# Antibody variants against SsgB

The target is the sporulation-specific cell division protein SsgB from Streptosporangiales.

Target sequence: MSSSGTSITCEVGLQLIVPDRAPVPLVARLDYSVDDPYAIRAAFHVGDDEPVEWIFARELLTVGIIRETGEGDVRIWPSQDGKERMVNIALSSPFGQARFHAQVAPLSEFLHRTYELVPAGQESDYIDIDAEIAEHLS

Starting antibody Fv and first baseline, with heavy chain (HC) and light chain (LC) each numbered sequentially: VH: QVQLVQSGAEVKKPGASVKVSCKAFGYNFRYSFIHWVRQAPGQGLEWVGWIYPHRGKTNYAQKFQGRVTMTRDTSISTAYMELSRLRSDDTAVYYCARQFGGNLPLAIWGQGTMVTVSS VL: DIQMTQSPSSVSASVGDRVTIACRASESVSNKLNWYQQRPGKAPQLLIYAASNLLSGVPSRFSGSGSGTDFTLTINSLQPEDFATYYCQQDYSDPWTFGGGTKLEIK

All structures and outcomes are computed rather than measured, with each effect judged by comparing predicted interfaces.

1. Problem: What does HC N103P, in CDR-H3, do to the starting design? Solution: It is predicted to impair binding. The asparagine hydrogen-bonds to the backbone of target P51 and E53, which proline's side chain cannot do. That loss is a plausible cause, although the variant cannot be placed reliably on the target.

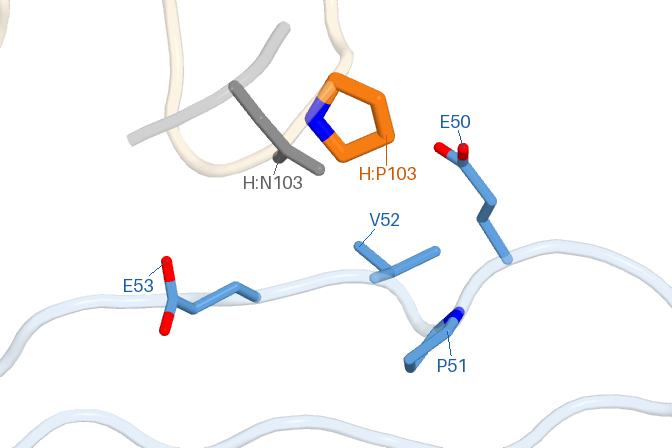
HC N103P beside target E50, P51, V52 and E53, with the old side chain gray, the new one orange and target residues blue. Dashes in these pictures mark polar contacts in a single prediction; the text goes by what most predictions agree on, which may be fewer bonds.

2. Problem: How does HC P105I, in the same loop, compare with the baseline? Solution: This design ranks worse. The proline rests against target F95, while the isoleucine's position is uncertain. Proline's rigid ring may help shape the loop around that aromatic side chain.

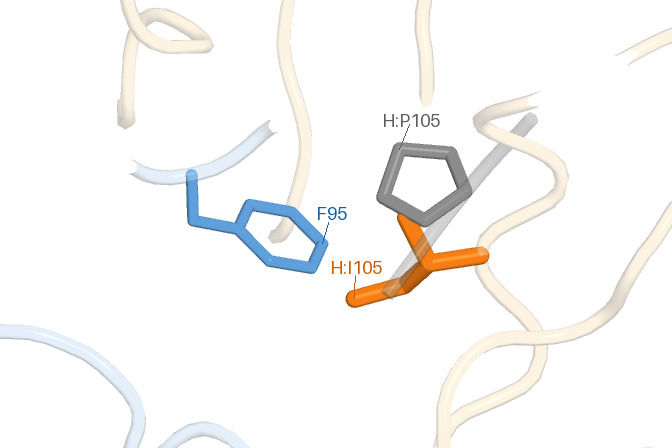
HC P105I with target F95.

3. Problem: What follows from HC F100Y in CDR-H3? Solution: The design is expected to be a stronger binder and becomes the baseline. Both rings lie against target S93, P94 and F95, so tyrosine preserves the packing. The contacts do not explain the benefit of its added hydroxyl.

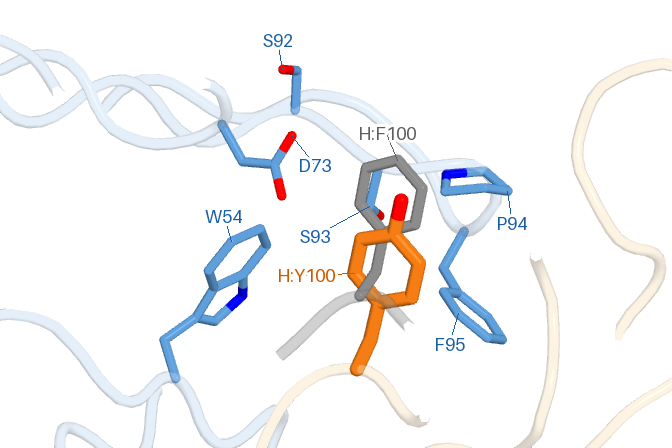
HC F100Y among target W54, D73 and S92 to F95.

4. Problem: How do HC L104I in CDR-H3 and LC Y49M in the framework fare together? Solution: They are predicted to be severely damaging. Both original residues touch target F95, and the variant yields no trustworthy arrangement. Moving a branch point and removing an aromatic ring may spoil the fit around F95, but neither substitution can be blamed alone.

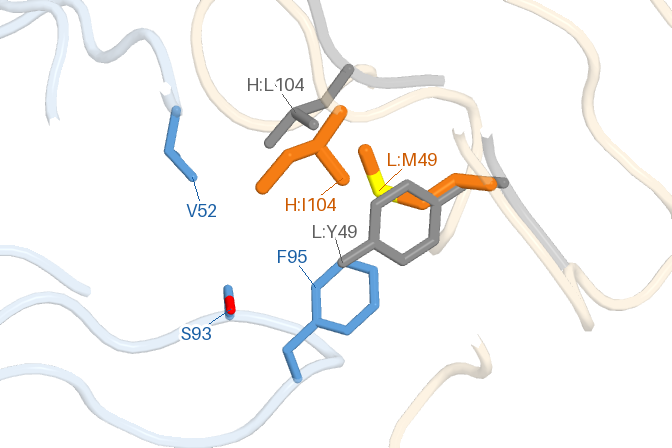
HC L104I and LC Y49M near target V52, S93 and F95.

5. Problem: What happens when HC N103P is made on the baseline carrying HC Y100? Solution: Again the design ranks worse. Its placement is unresolved, and the likely cost is still the loss of asparagine's hydrogen bonds to the backbone of target P51 and E53.

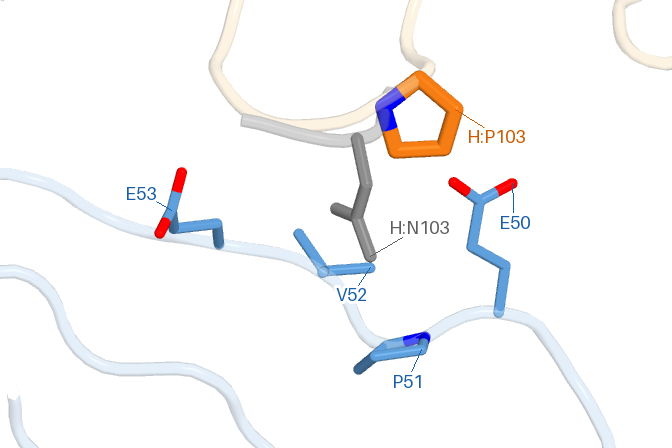
HC N103P alongside target E50 to E53.

6. Problem: What is the effect of LC S56I in CDR-L2? Solution: It is predicted to be tolerated, ranking about level, and the baseline keeps serine. Both residues form a backbone-to-backbone hydrogen bond with target P94. Isoleucine gives up serine's additional bond to that backbone but gains packing against target P94, F95 and G96, perhaps an even trade.

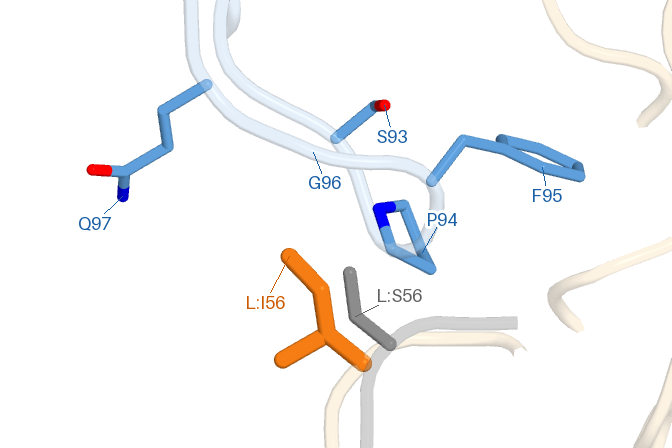
LC S56I beside target S93 to Q97.

7. Problem: Where does HC R55G, in CDR-H2, leave the design? Solution: It ranks about the same and is not carried forward. Arginine touches target D35 and hydrogen-bonds to its backbone, whereas glycine makes no lasting contact. This suggests that arginine contributes little overall here.

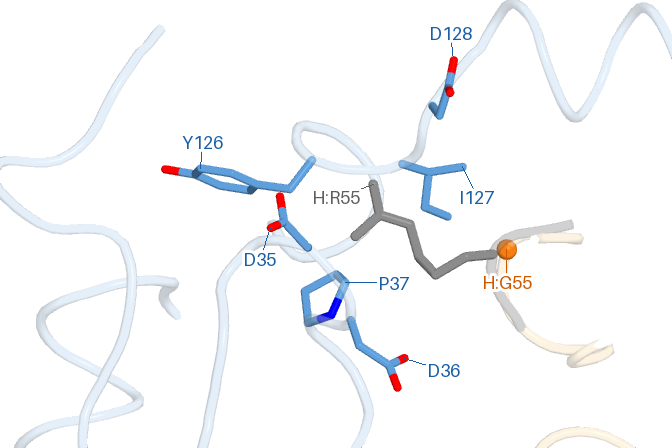
HC R55G with target D35 to P37 and Y126 to D128.

8. Problem: What comes of HC Y31F in CDR-H1? Solution: The substitution is predicted to improve binding and joins the baseline. Phenylalanine keeps the contacts with target Y38, A39, I55, F56 and A57, while tyrosine's hydrogen bond to the target Y38 backbone disappears. On this largely nonpolar patch, that bond may not repay the cost of stripping water from a hydroxyl.

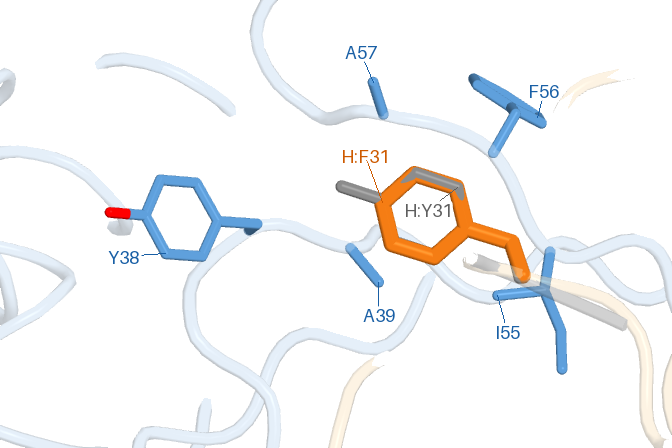
HC Y31F against target Y38, A39, I55, F56 and A57.

9. Problem: How does pairing HC H54S with HC R55M in CDR-H2 turn out? Solution: The design ranks far better and becomes the baseline. Serine keeps the hydrogen bond that histidine makes to target D36 but loses the contact with target Y38. Methionine drops arginine's bond to the target D35 backbone and extends the packing from target D35 and D36 to the nonpolar P37 and I127. In the framework, HC R72 gains a salt bridge to target E135, although the like-charged HC D73 also comes close to that glutamate. Added hydrophobic contact may contribute, but neither substitution is tested alone.

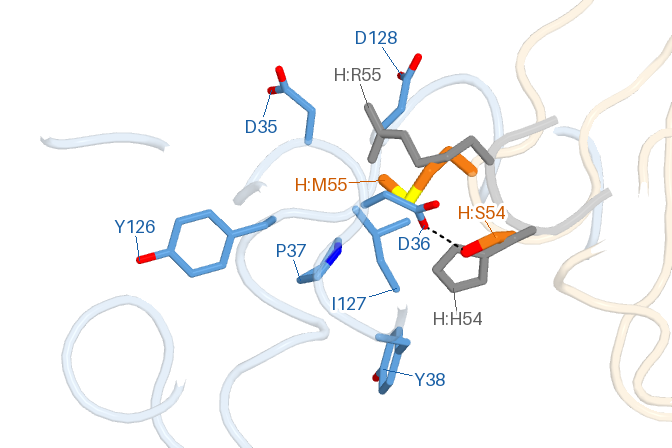
HC H54S and HC R55M near target D35 to Y38 and Y126 to D128.

10. Problem: What results from HC Y52P in CDR-H2 plus HC G101H in CDR-H3? Solution: A much weaker binder is expected. The tyrosine lies against target D36 and hydrogen-bonds to it, while the glycine only grazes target E53, W54 and I55. No dependable structure emerges for the variant. Proline lacks tyrosine's hydroxyl and histidine may crowd the target strand, so either could be responsible.

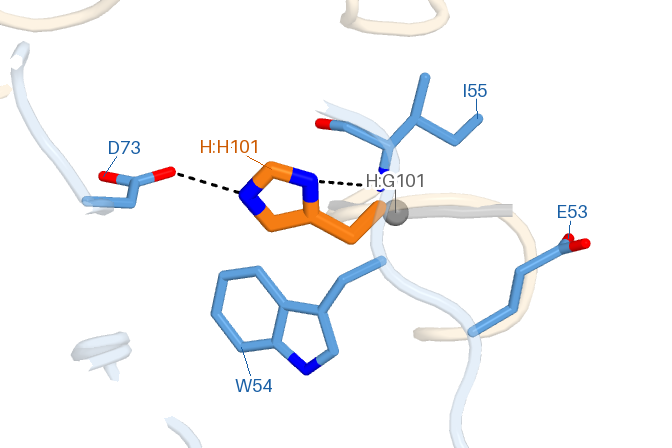
HC G101H with target E53, W54, I55 and D73.

11. Problem: How does HC R98G, at the base of CDR-H3, perform? Solution: It is predicted to be damaging. Arginine's salt bridge to target D73 vanishes, and glycine holds no contact in its place. Other contacts shift: HC Y100 hydrogen-bonds to target D73, HC R30 pairs with target E71, HC N28 moves its hydrogen bond from target E71 to the target I55 backbone, and HC M55 leaves target D35. The gains apparently do not make up for the lost charge pair.

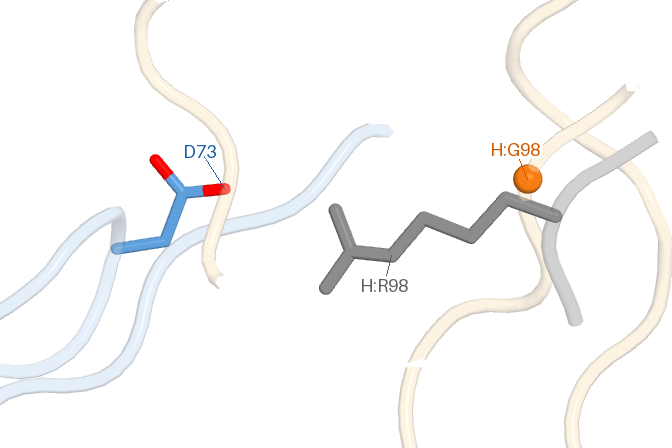
HC R98G with target D73.

12. Problem: What do HC S54R in CDR-H2 and HC N103D in CDR-H3 do together? Solution: They are predicted to impair binding greatly. Arginine leans on target Y38 but lacks serine's hydrogen bond to target D36. Aspartate retains the bond to the target E53 backbone but loses the packing there and the bond to target P51, probably because its charged side chain cannot donate a hydrogen bond. Elsewhere, HC M55 loses target D35 and HC I108 reaches target P94. Each substitution's share of the damage is unknown.

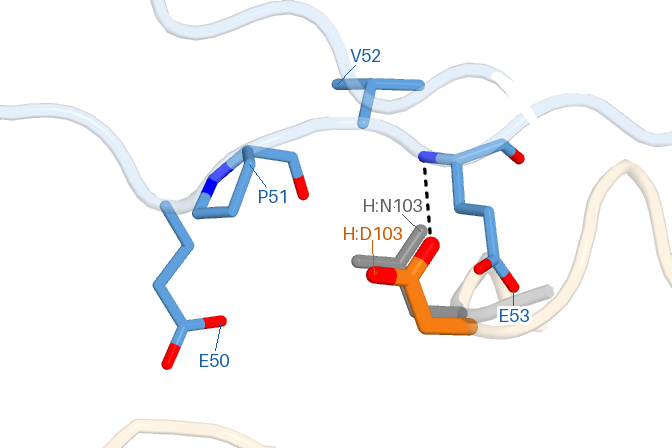
HC N103D beside target E50 to E53.

13. Problem: Where does HC G101M, in CDR-H3, rank? Solution: It ranks worse than the baseline. Methionine packs against target V52, E53 and W54, along a strand that glycine merely brushes. However, the backbone hydrogen bond between HC G102 and target E53 is lost, as is the salt bridge from HC R72 to target E135. Bulk here seems to disturb backbone pairing, which would also fit the histidine in design 10.

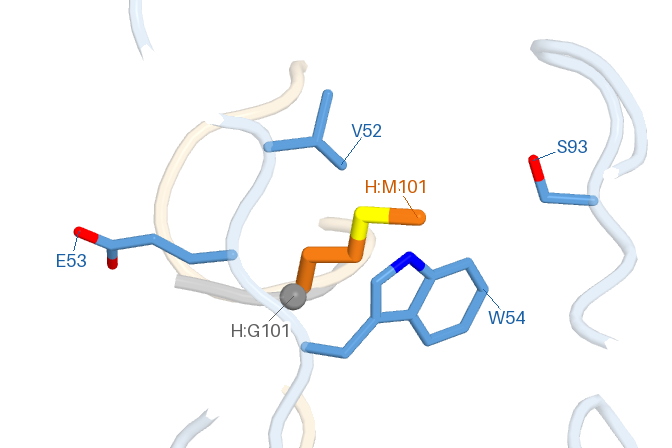
HC G101M among target V52, E53, W54 and S93.

14. Problem: What is the outcome of HC N103R in CDR-H3? Solution: The design is expected to be a weaker binder. Asparagine's bonds to the backbone of target P51 and E53 disappear, and arginine finds no stable partner despite the nearby glutamates. Together with the proline and aspartate variants, this suggests a site suited to a short amide that both donates and accepts hydrogen bonds.

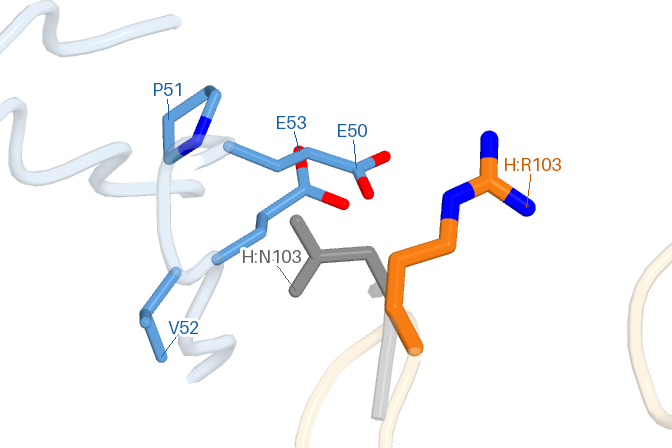
HC N103R next to target E50 to E53.

Design 9 is the best overall and ranks far better than the start. It carries HC Y31F, H54S, R55M and F100Y, and its interface is predicted with confidence.

Final sequence: VH: QVQLVQSGAEVKKPGASVKVSCKAFGYNFRFSFIHWVRQAPGQGLEWVGWIYPSMGKTNYAQKFQGRVTMTRDTSISTAYMELSRLRSDDTAVYYCARQYGGNLPLAIWGQGTMVTVSS VL: DIQMTQSPSSVSASVGDRVTIACRASESVSNKLNWYQQRPGKAPQLLIYAASNLLSGVPSRFSGSGSGTDFTLTINSLQPEDFATYYCQQDYSDPWTFGGGTKLEIK

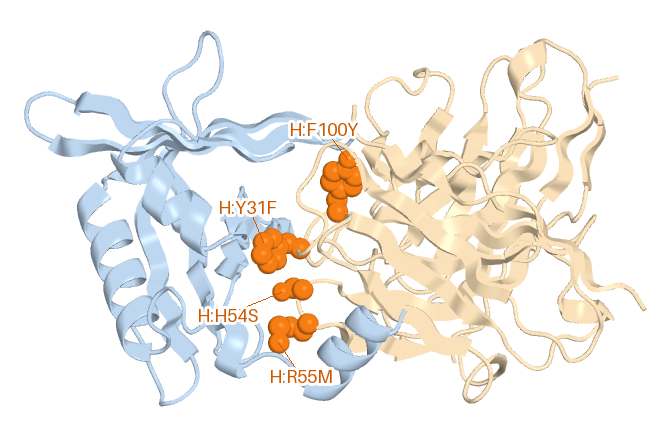
The whole final complex, with the target pale blue, the binder pale orange and side chains that differ from the start as orange spheres.

Against SsgB, the predictions favor a hydrophobic cradle for target P94 and F95, built from HC Y100, L104, P105 and A107 with LC L46, Y49 and L55. They prefer tyrosine at HC 100, but phenylalanine at HC 31, which faces the nonpolar patch around target I55. Along target P51 to E53, they favor glycine at HC 101, backbone pairing through HC G102 and asparagine at HC 103. Target D73 is well served by the positive charge of HC R98. Around target D36, the preferred combination is hydrogen bonding from HC Y52 and S54 with packing from HC M55. LC 56 accepts serine or isoleucine.

The predictions argue against bulk at HC 101, replacing HC N103 or P105, and removing the HC R98 salt bridge. They also disfavor the pairs HC L104I with LC Y49M, HC Y52P with G101H, and HC S54R with N103D.